# Stepwise replacements in a minibinder against TonB

Target, the energy transducer TonB from Rhodovastum atsumiense: MPATTPIAAPAGPSQPQAAGTPAAPPHPPADYIGRIQARLLAVKRYPAEARARGEEGTVLLRFVLAADGEVLSARVIRSSGVTSLDTEGLAMIARAAPFPPLPDELRATPLALAVPVTFSLRSR

Starting minibinder, 87 residues: DSEKSESEKEKMKKIFKEIVEAFKEEMKKELEENKDGKYYVIYVPLRFTFDDDDDDELAEEMNELMTEQFEKMNEEYMEEIKKIKKK

The two are predicted to dock like this:
């Protein structure tokens, strides 16, 4: 199995912060992001009607997680151009819920995420 | 088989390029709407495979490139949010 950290934490060992400016929210740990990715992939499915028609596309989704991993909101921010694929994108987020609870360092605010979900078929 | 594999690799490269460009556009919109720096959006790549086959060696290389691109985009976004919060 390849390493479970394909996304490195933001590198910034000494980033100056202006006095009186709130710190940016911490970036989620790579293993937490990987758990979200794994959860979404586990519930992703190609809608049968879209597969039968050879319909493909990428839907861009935005969703917000509460500290306990519940989905507070989800929306399509960019349509794939195929209604059934857009619908599946939202449905897979709902099926994946609840996600793992947010790490302690992130629990002060809900976490907003944006993900692309691609539906593609092999050449035939 | 290798001709088919190269065609699929080019298809994946095009898809990844389109995804990156689209998220850069959404990042610009998000910065305009997030004028107070009230929230922070994490742009997360999602591993993709053809036809929902989750074991695709061809896709692995491209997914690694996508991960690298999203790290850069998130770093740029974070820097812009820091500028907004200073206001």
């Amino acid at each position: 199995m390849p390493a479970t950290t394909p996304i490195a934490a933001p590198a910034g060992p000494s980033q100056p912060q202006a006095a009186g400016t709130p710190a940016a929210p911490p970036h989620p740990p790579a293993d937490y992001i990987g758990r979200i990715q794994a959860r979404l992939l586990a519930v992703k499915r190609y809608p049968a009607e879209a597969r039968a028609r050879g319909e493909e596309g990428t839907v861009l989704l935005r969703f917000v997680l509460a500290a306990d991993g519940e989905v507070l909101s989800a929306r399509v921010i960019r349509s794939s151009g195929v209604t059934s694929l857009d619908t599946e994108g939202l449905a897979m987020i709902a099926r994946a819920a609840p996600f793992p609870p947010l790490p302690d360092e992130l629990r002060a605010t809900p976490l907003a995420l944006a993900v692309p979900v691609t539906f593609s078929l092999r050449s035939r | 088989d290798s001709e088919k594999s190269e065609s699929e690799k080019e298809k994946m490269k095009k898809i990844f390029k389109e995804i990156v460009e689209a998220f850069k556009e959404e990042m610009k919109k998000e910065l305009e709407e997030n004028k107070d720096g009230k929230y922070y959006v994490i742009y997360v790549p999602l591993r993709f495979t053809f036809d929902d086959d989750d074991d695709d060696e061809l896709a692995e290389e491209m997914n690694e490139l996508m991960t690298e691109q999203f790290e850069k985009m998130n770093e740029e976004y974070m820097e812009e949010i820091k500028k907004i919060k200073k206001k």

The site lay along the edge of a TonB β-sheet. The binder's strand paired with target Ala112 and Ala114, and the following loop ran past target Leu40 and Leu41 to Ser120. The binder's first helix lay across the sheet, near target Leu60, Pro116 and Arg78.

All structures and outcomes here are model predictions, not experimental findings. Each step made replacements in the parent, the best design up to that point, and was compared with it.

## Step 1: I42L, D56K, K86A

Binder Ile42, in the strand, rested on target Pro28 and Leu113. Loop residue Asp56 formed a salt bridge with target Arg122, and Lys86 had no lasting contact.

Predicted binding was weaker. Leu42 kept its contacts and added target Leu111, but Lys56 lost the bridge and the binder shifted. The charge reversal near an arginine was a plausible, unisolated cause.

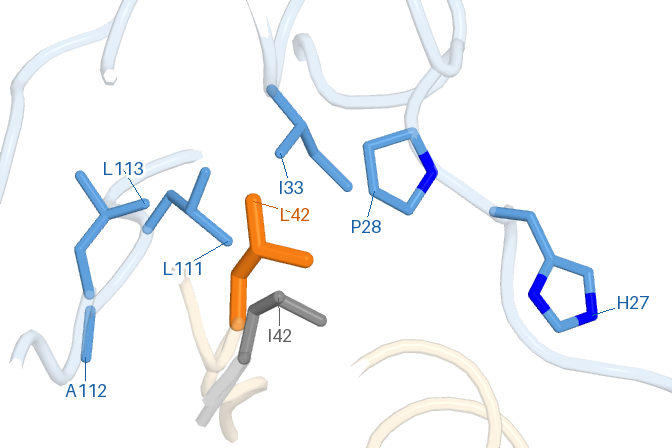
I42L near target Pro28, Leu111 and Leu113, with the old side chain gray, the new one orange and target residues blue. Throughout, dashed lines are the polar contacts of just the one model drawn; the discussion ignores those that don't recur across predictions.

## Step 2: E25D, D51Y, E71V

In the binder's first helix, Glu25 paired with target Arg78. Loop residue Asp51 bridged to target Arg51 and touched Leu121, while Glu71 had no target partner.

The set was predicted to be harmless, and the parent stayed. Asp25 kept its bridge. Tyr51 lay against target Tyr46, Arg51 and Leu121, so packing perhaps made up for the lost charge.

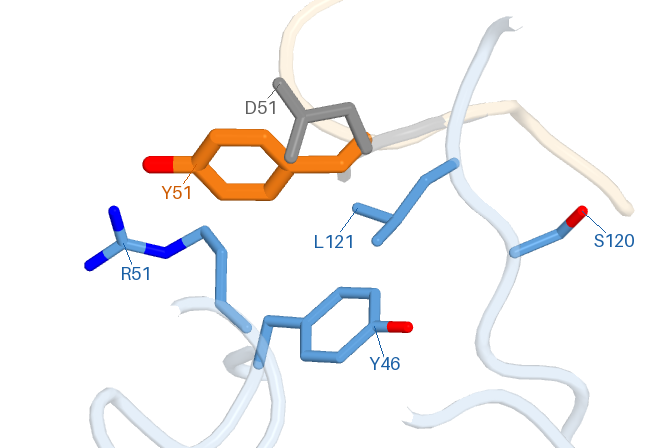
D51Y with target Tyr46, Arg51, Ser120 and Leu121.

## Step 3: F23I, V44I, M73L

Binder Phe23, in the first helix, covered target Leu60 and Ala114 through Pro116. Strand residue Val44 met target Ile33 and Gln37. Met73, in the second helix, made no steady contact.

This was a predicted gain, and the design became the parent. Ile44 touched target Ile33 and Val115, while neither Ile23 nor Leu73 held a contact. The larger side chain at 44 may have filled its hydrophobic site better, but the credit could not be divided.

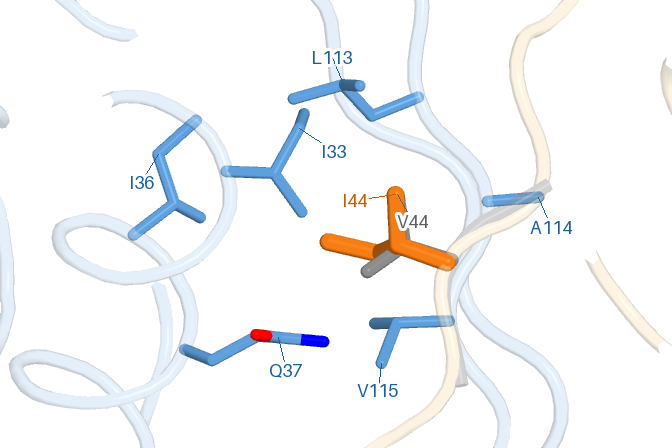
V44I among target Ile33, Gln37 and Val115.

## Step 4: V41D, P45R, K82P

Binder strand residue Val41 sat against target Arg62 and Ala112 through Ala114. The backbone of Pro45 hydrogen-bonded to target Gln37, and Lys82 grazed target Ala23 and Ala24.

Predicted binding was much weaker. Asp41 bridged to target Arg62 but lost the packing, Arg45 kept the hydrogen bond, and the binder moved. Lost hydrophobic contact, a more flexible position 45 or a proline in the second helix could each have contributed.

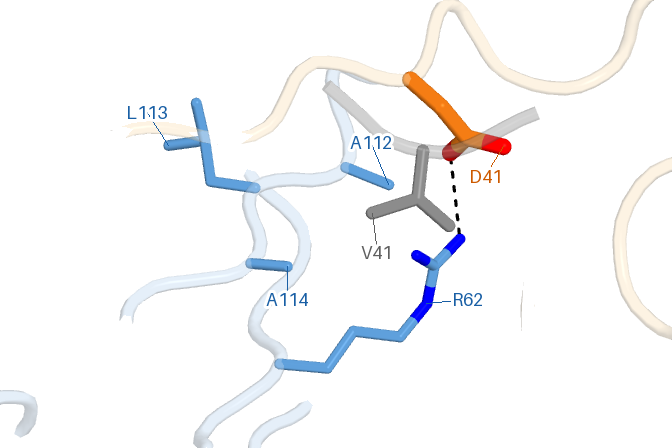
V41D beside target Arg62 and Ala112 through Ala114.

## Step 5: K4E

Binder Lys4, early in the first helix, only brushed target Ser123.

Reversing its charge was predicted to be harmless, and the parent was retained. Glu4 made no steady contact, as expected of a peripheral position.

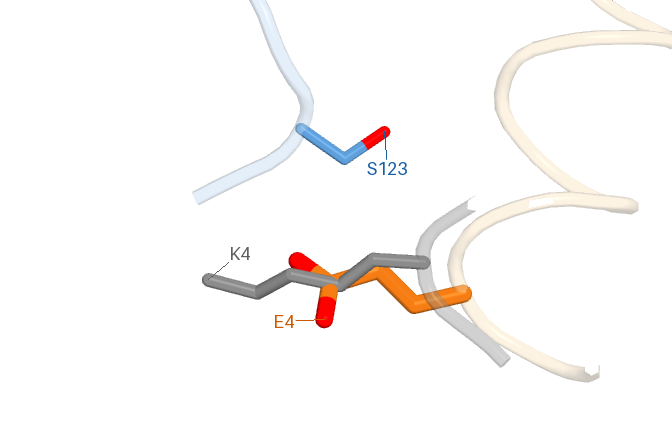
K4E near target Ser123.

## Step 6: I15D, E25L, D52Q

In the binder's first helix, Ile15 rested on target Thr118 and Glu25 paired with target Arg78. Loop residue Asp52 skimmed target Arg122.

A predicted loss followed. Asp15 and Leu25 lost their contacts, Gln52 barely reached target Arg51, and binder Lys11 lost its bridge to target Glu56. A charge at hydrophobic position 15 may have unsettled the helix.

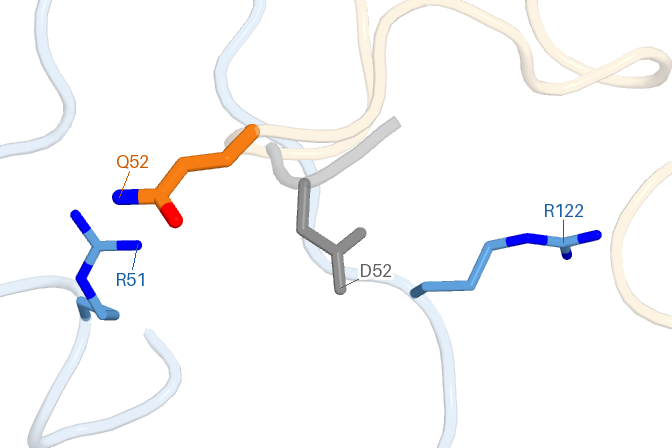
D52Q with target Arg51 and Arg122.

## Step 7: I42N

Binder Ile42 touched target His27, Pro28 and Leu113, and its backbone paired with target Ala112 and Ala114.

Predicted binding was about the same, so Ile42 stayed. Asn42 packed only against target Pro28 but preserved the strand pairing, suggesting that the backbone mattered more than the side chain here.

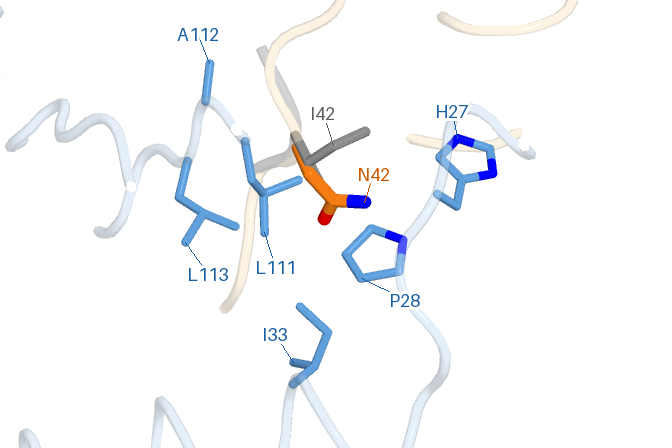
I42N near target His27, Pro28 and Leu113.

## Step 8: Y40P

Binder Tyr40, just before the strand, leaned on target Pro25.

The replacement was predicted to be harmless, though it was not kept. Pro40 merely grazed target Ala112, so the ring's contact with the target loop seemed dispensable.

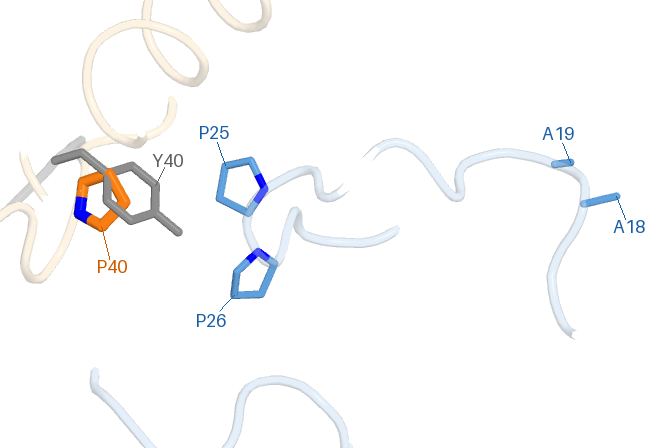
Y40P near target Pro25 and Pro26.

## Step 9: I23V, Y39F, M78S

Binder Ile23 and loop residue Tyr39 had no steady target partners. Met78, in the second helix, lightly touched target Pro25.

There was no clear predicted gain or loss, and the parent stood. None of the new residues engaged the target, and probably little had been at stake.

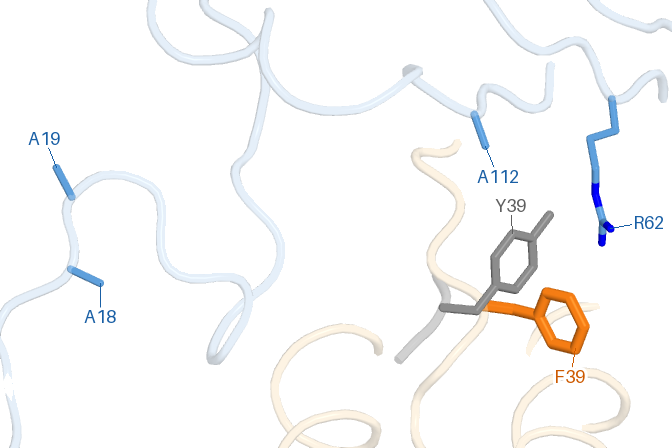
Y39F with target Ala18, Ala19, Arg62 and Ala112.

## Step 10: E25F

Binder Glu25 formed a salt bridge with target Arg78.

Phenylalanine left predicted binding essentially unchanged and was not adopted. It found no partner, and binder Glu26 also lost its bridge to that arginine. These pairs may have been worth little because water competes for exposed charges.

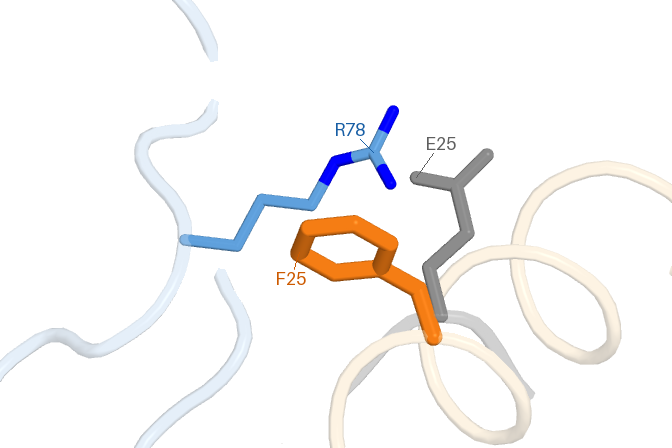
E25F beside target Arg78.

## Step 11: I19L, G37F, F48S

Binder Ile19, in the first helix, lay on target Thr58 and Pro116. In the loops, Gly37 had no target contact and Phe48 covered target Thr118 and Ser120.

The predicted loss was large. Leu19 kept only target Pro116, Ser48 scarcely reached target Thr118, Phe37 gained nothing, and the binder shifted. Losing the ring at 48 was a likely contributor, although replacing a loop glycine can also strain a fold.

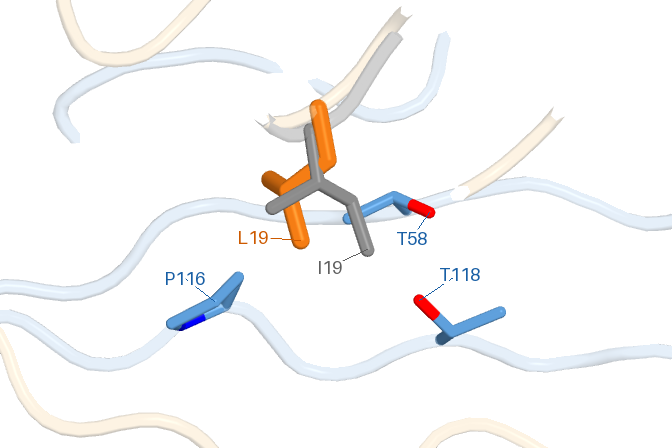
I19L with target Thr58, Pro116 and Thr118.

## Step 12: E25D, L46V, D51Y

Binder loop residue Leu46 nestled among target Gln37, Leu40, Leu41 and Val117. Glu25 paired with target Arg78, and Asp51 met target Tyr46, Arg51 and Leu121.

The combination was predicted to be harmful. Asp25 and Tyr51 kept those partners, but Val46 touched only target Val115. E25D and D51Y had been tolerated in step 2, on an earlier parent, so valine's shorter reach was the likeliest cause.

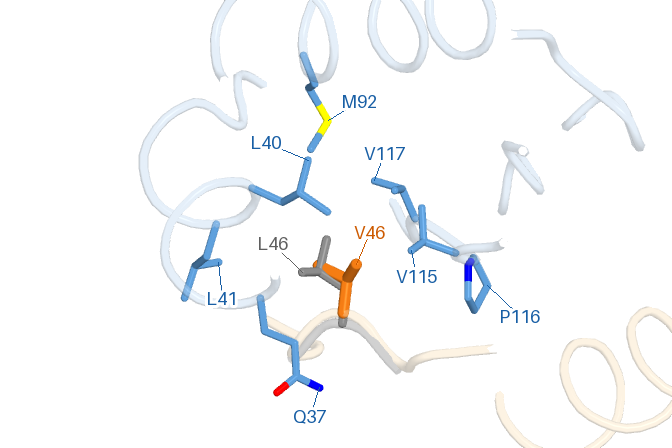
L46V among target Gln37, Leu40, Leu41, Val115 and Val117.

## Step 13: K82F

Binder Lys82, late in the second helix, glanced off target Ala23 and Ala24.

Predicted binding held level, and the parent remained. Phe82 packed against both alanines, but this proline-rich stretch of the target may be too mobile to reward the contact.

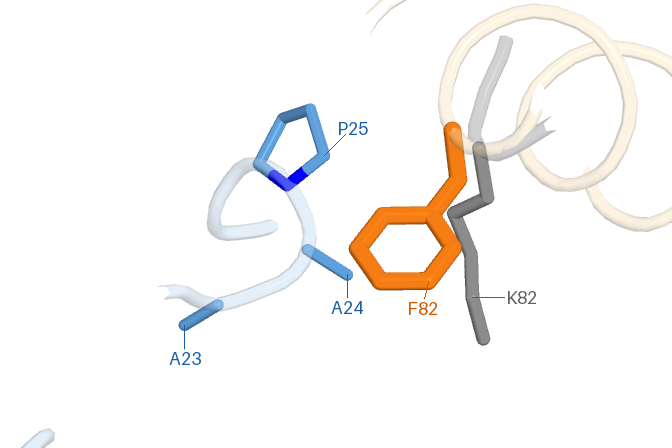
K82F near target Ala23, Ala24 and Pro25.

## Step 14: R47L

Binder loop residue Arg47 lay against target Leu41.

Leucine was predicted to be harmful. It kept that contact, but binder Leu46 lost target Gln37 and binder Glu8 lost its bridge to target Arg122. The effect may have been indirect, as the contact at 47 did not explain it.

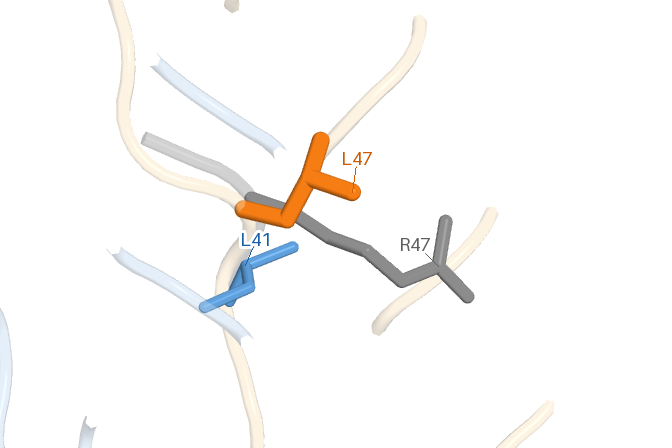
R47L against target Leu41.

## Step 15: Y39V, V41L, P45L

Binder Tyr39 had no steady contact, Val41 sat on target Arg62 and Ala112 through Ala114, and Pro45 hydrogen-bonded to target Gln37.

Predicted binding became far weaker. Val39 stayed unengaged, Leu41 only grazed target Ala112, and Leu45 lost the hydrogen bond. As in step 4, positions 41 and 45 changed together, so the strand-favoring valine, the rigid proline or both may have positioned the strand.

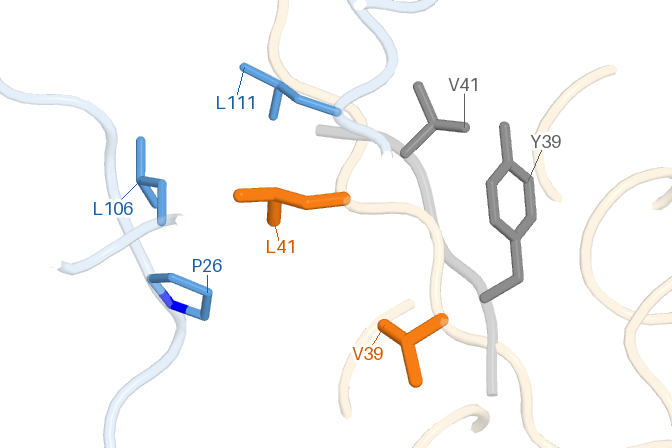
V41L and Y39V with target Pro26, Leu106 and Leu111, the old binder laid onto the new pose.

## Step 16: E25R

The parent's Glu25 still bridged to target Arg78.

Arginine proved neutral for predicted binding and was not carried forward. It put like charges close together, and binder Glu26 lost its bridge too, again suggesting that these pairs contributed little.

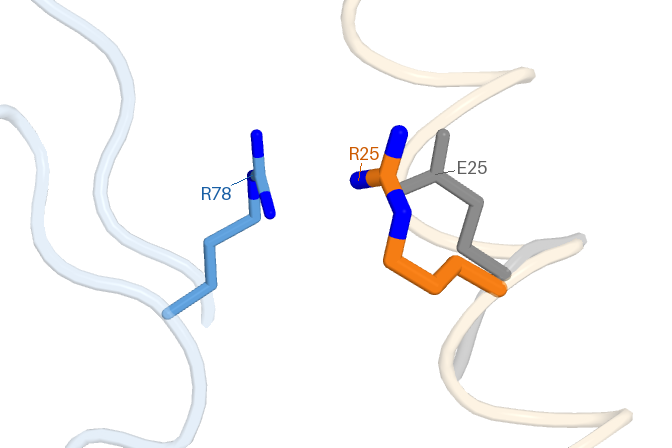
E25R beside target Arg78.

## Step 17: Y43W

Binder Tyr43, in the middle of the strand, rested on target Ala114.

Tryptophan was predicted to be helpful and was kept. It touched the same alanine, while binder Ile23 gained target Leu60 and binder Ile44 gained target Leu113. Binder Ile15 and Ile19 lost target Thr118 and Thr58, respectively. The larger ring may have settled its neighbors more snugly onto the sheet.

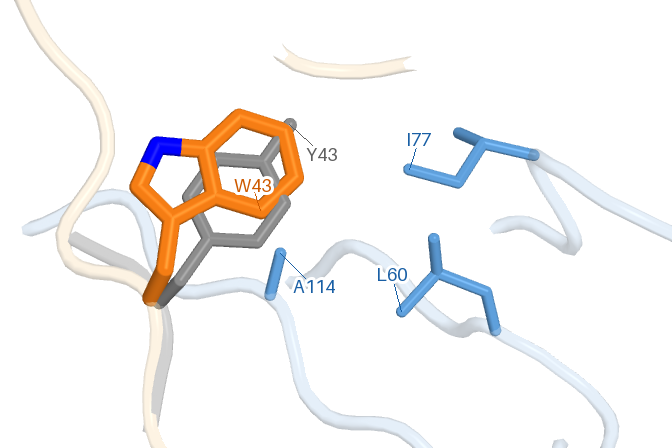
Y43W with target Leu60, Ile77 and Ala114.

## The resulting design

The best design carried F23I, V44I and M73L from step 3, plus Y43W. Its predicted binding was much stronger than that of the starting design, and its interface was modelled with confidence.

Final sequence: DSEKSESEKEKMKKIFKEIVEAIKEEMKKELEENKDGKYYVIWIPLRFTFDDDDDDELAEEMNELMTEQFEKLNEEYMEEIKKIKKK

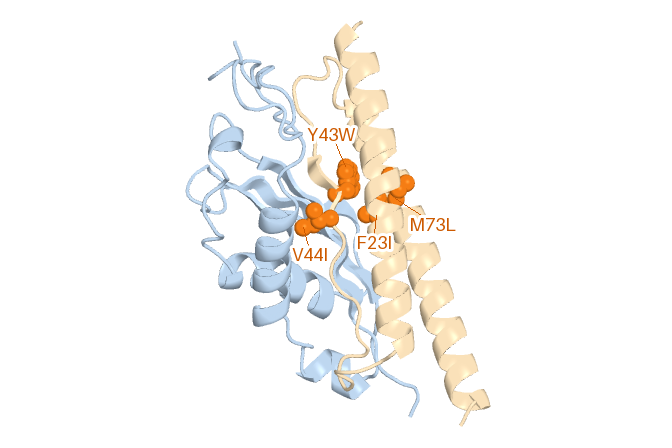
The final complex, with TonB pale blue, the binder pale orange and the side chains that differ from the start as orange spheres.

## What this target wants from a binder

The predictions favored a binder strand paired through its backbone with target Ala112 and Ala114, carrying valine at 41, tryptophan at 43 and isoleucine at 44, followed by proline at 45. In the binder's loop, they favored Leu46 reaching target Leu40 and Leu41, arginine over leucine at 47, and an aromatic ring at 48. Hydrophobic residues at binder positions 19 and 23 covered target Pro116 and Leu60. Among these preferences, only those at 43 and 47 rested on single replacements.

Binder positions 4, 25, 40, 42 and 82 tolerated very different side chains, with no predicted gain. The predictions argued against changing binder positions 41 and 45 together and, more tentatively, against shrinking 46 or 48, placing a charge at 15, or making 56 positive near target Arg122.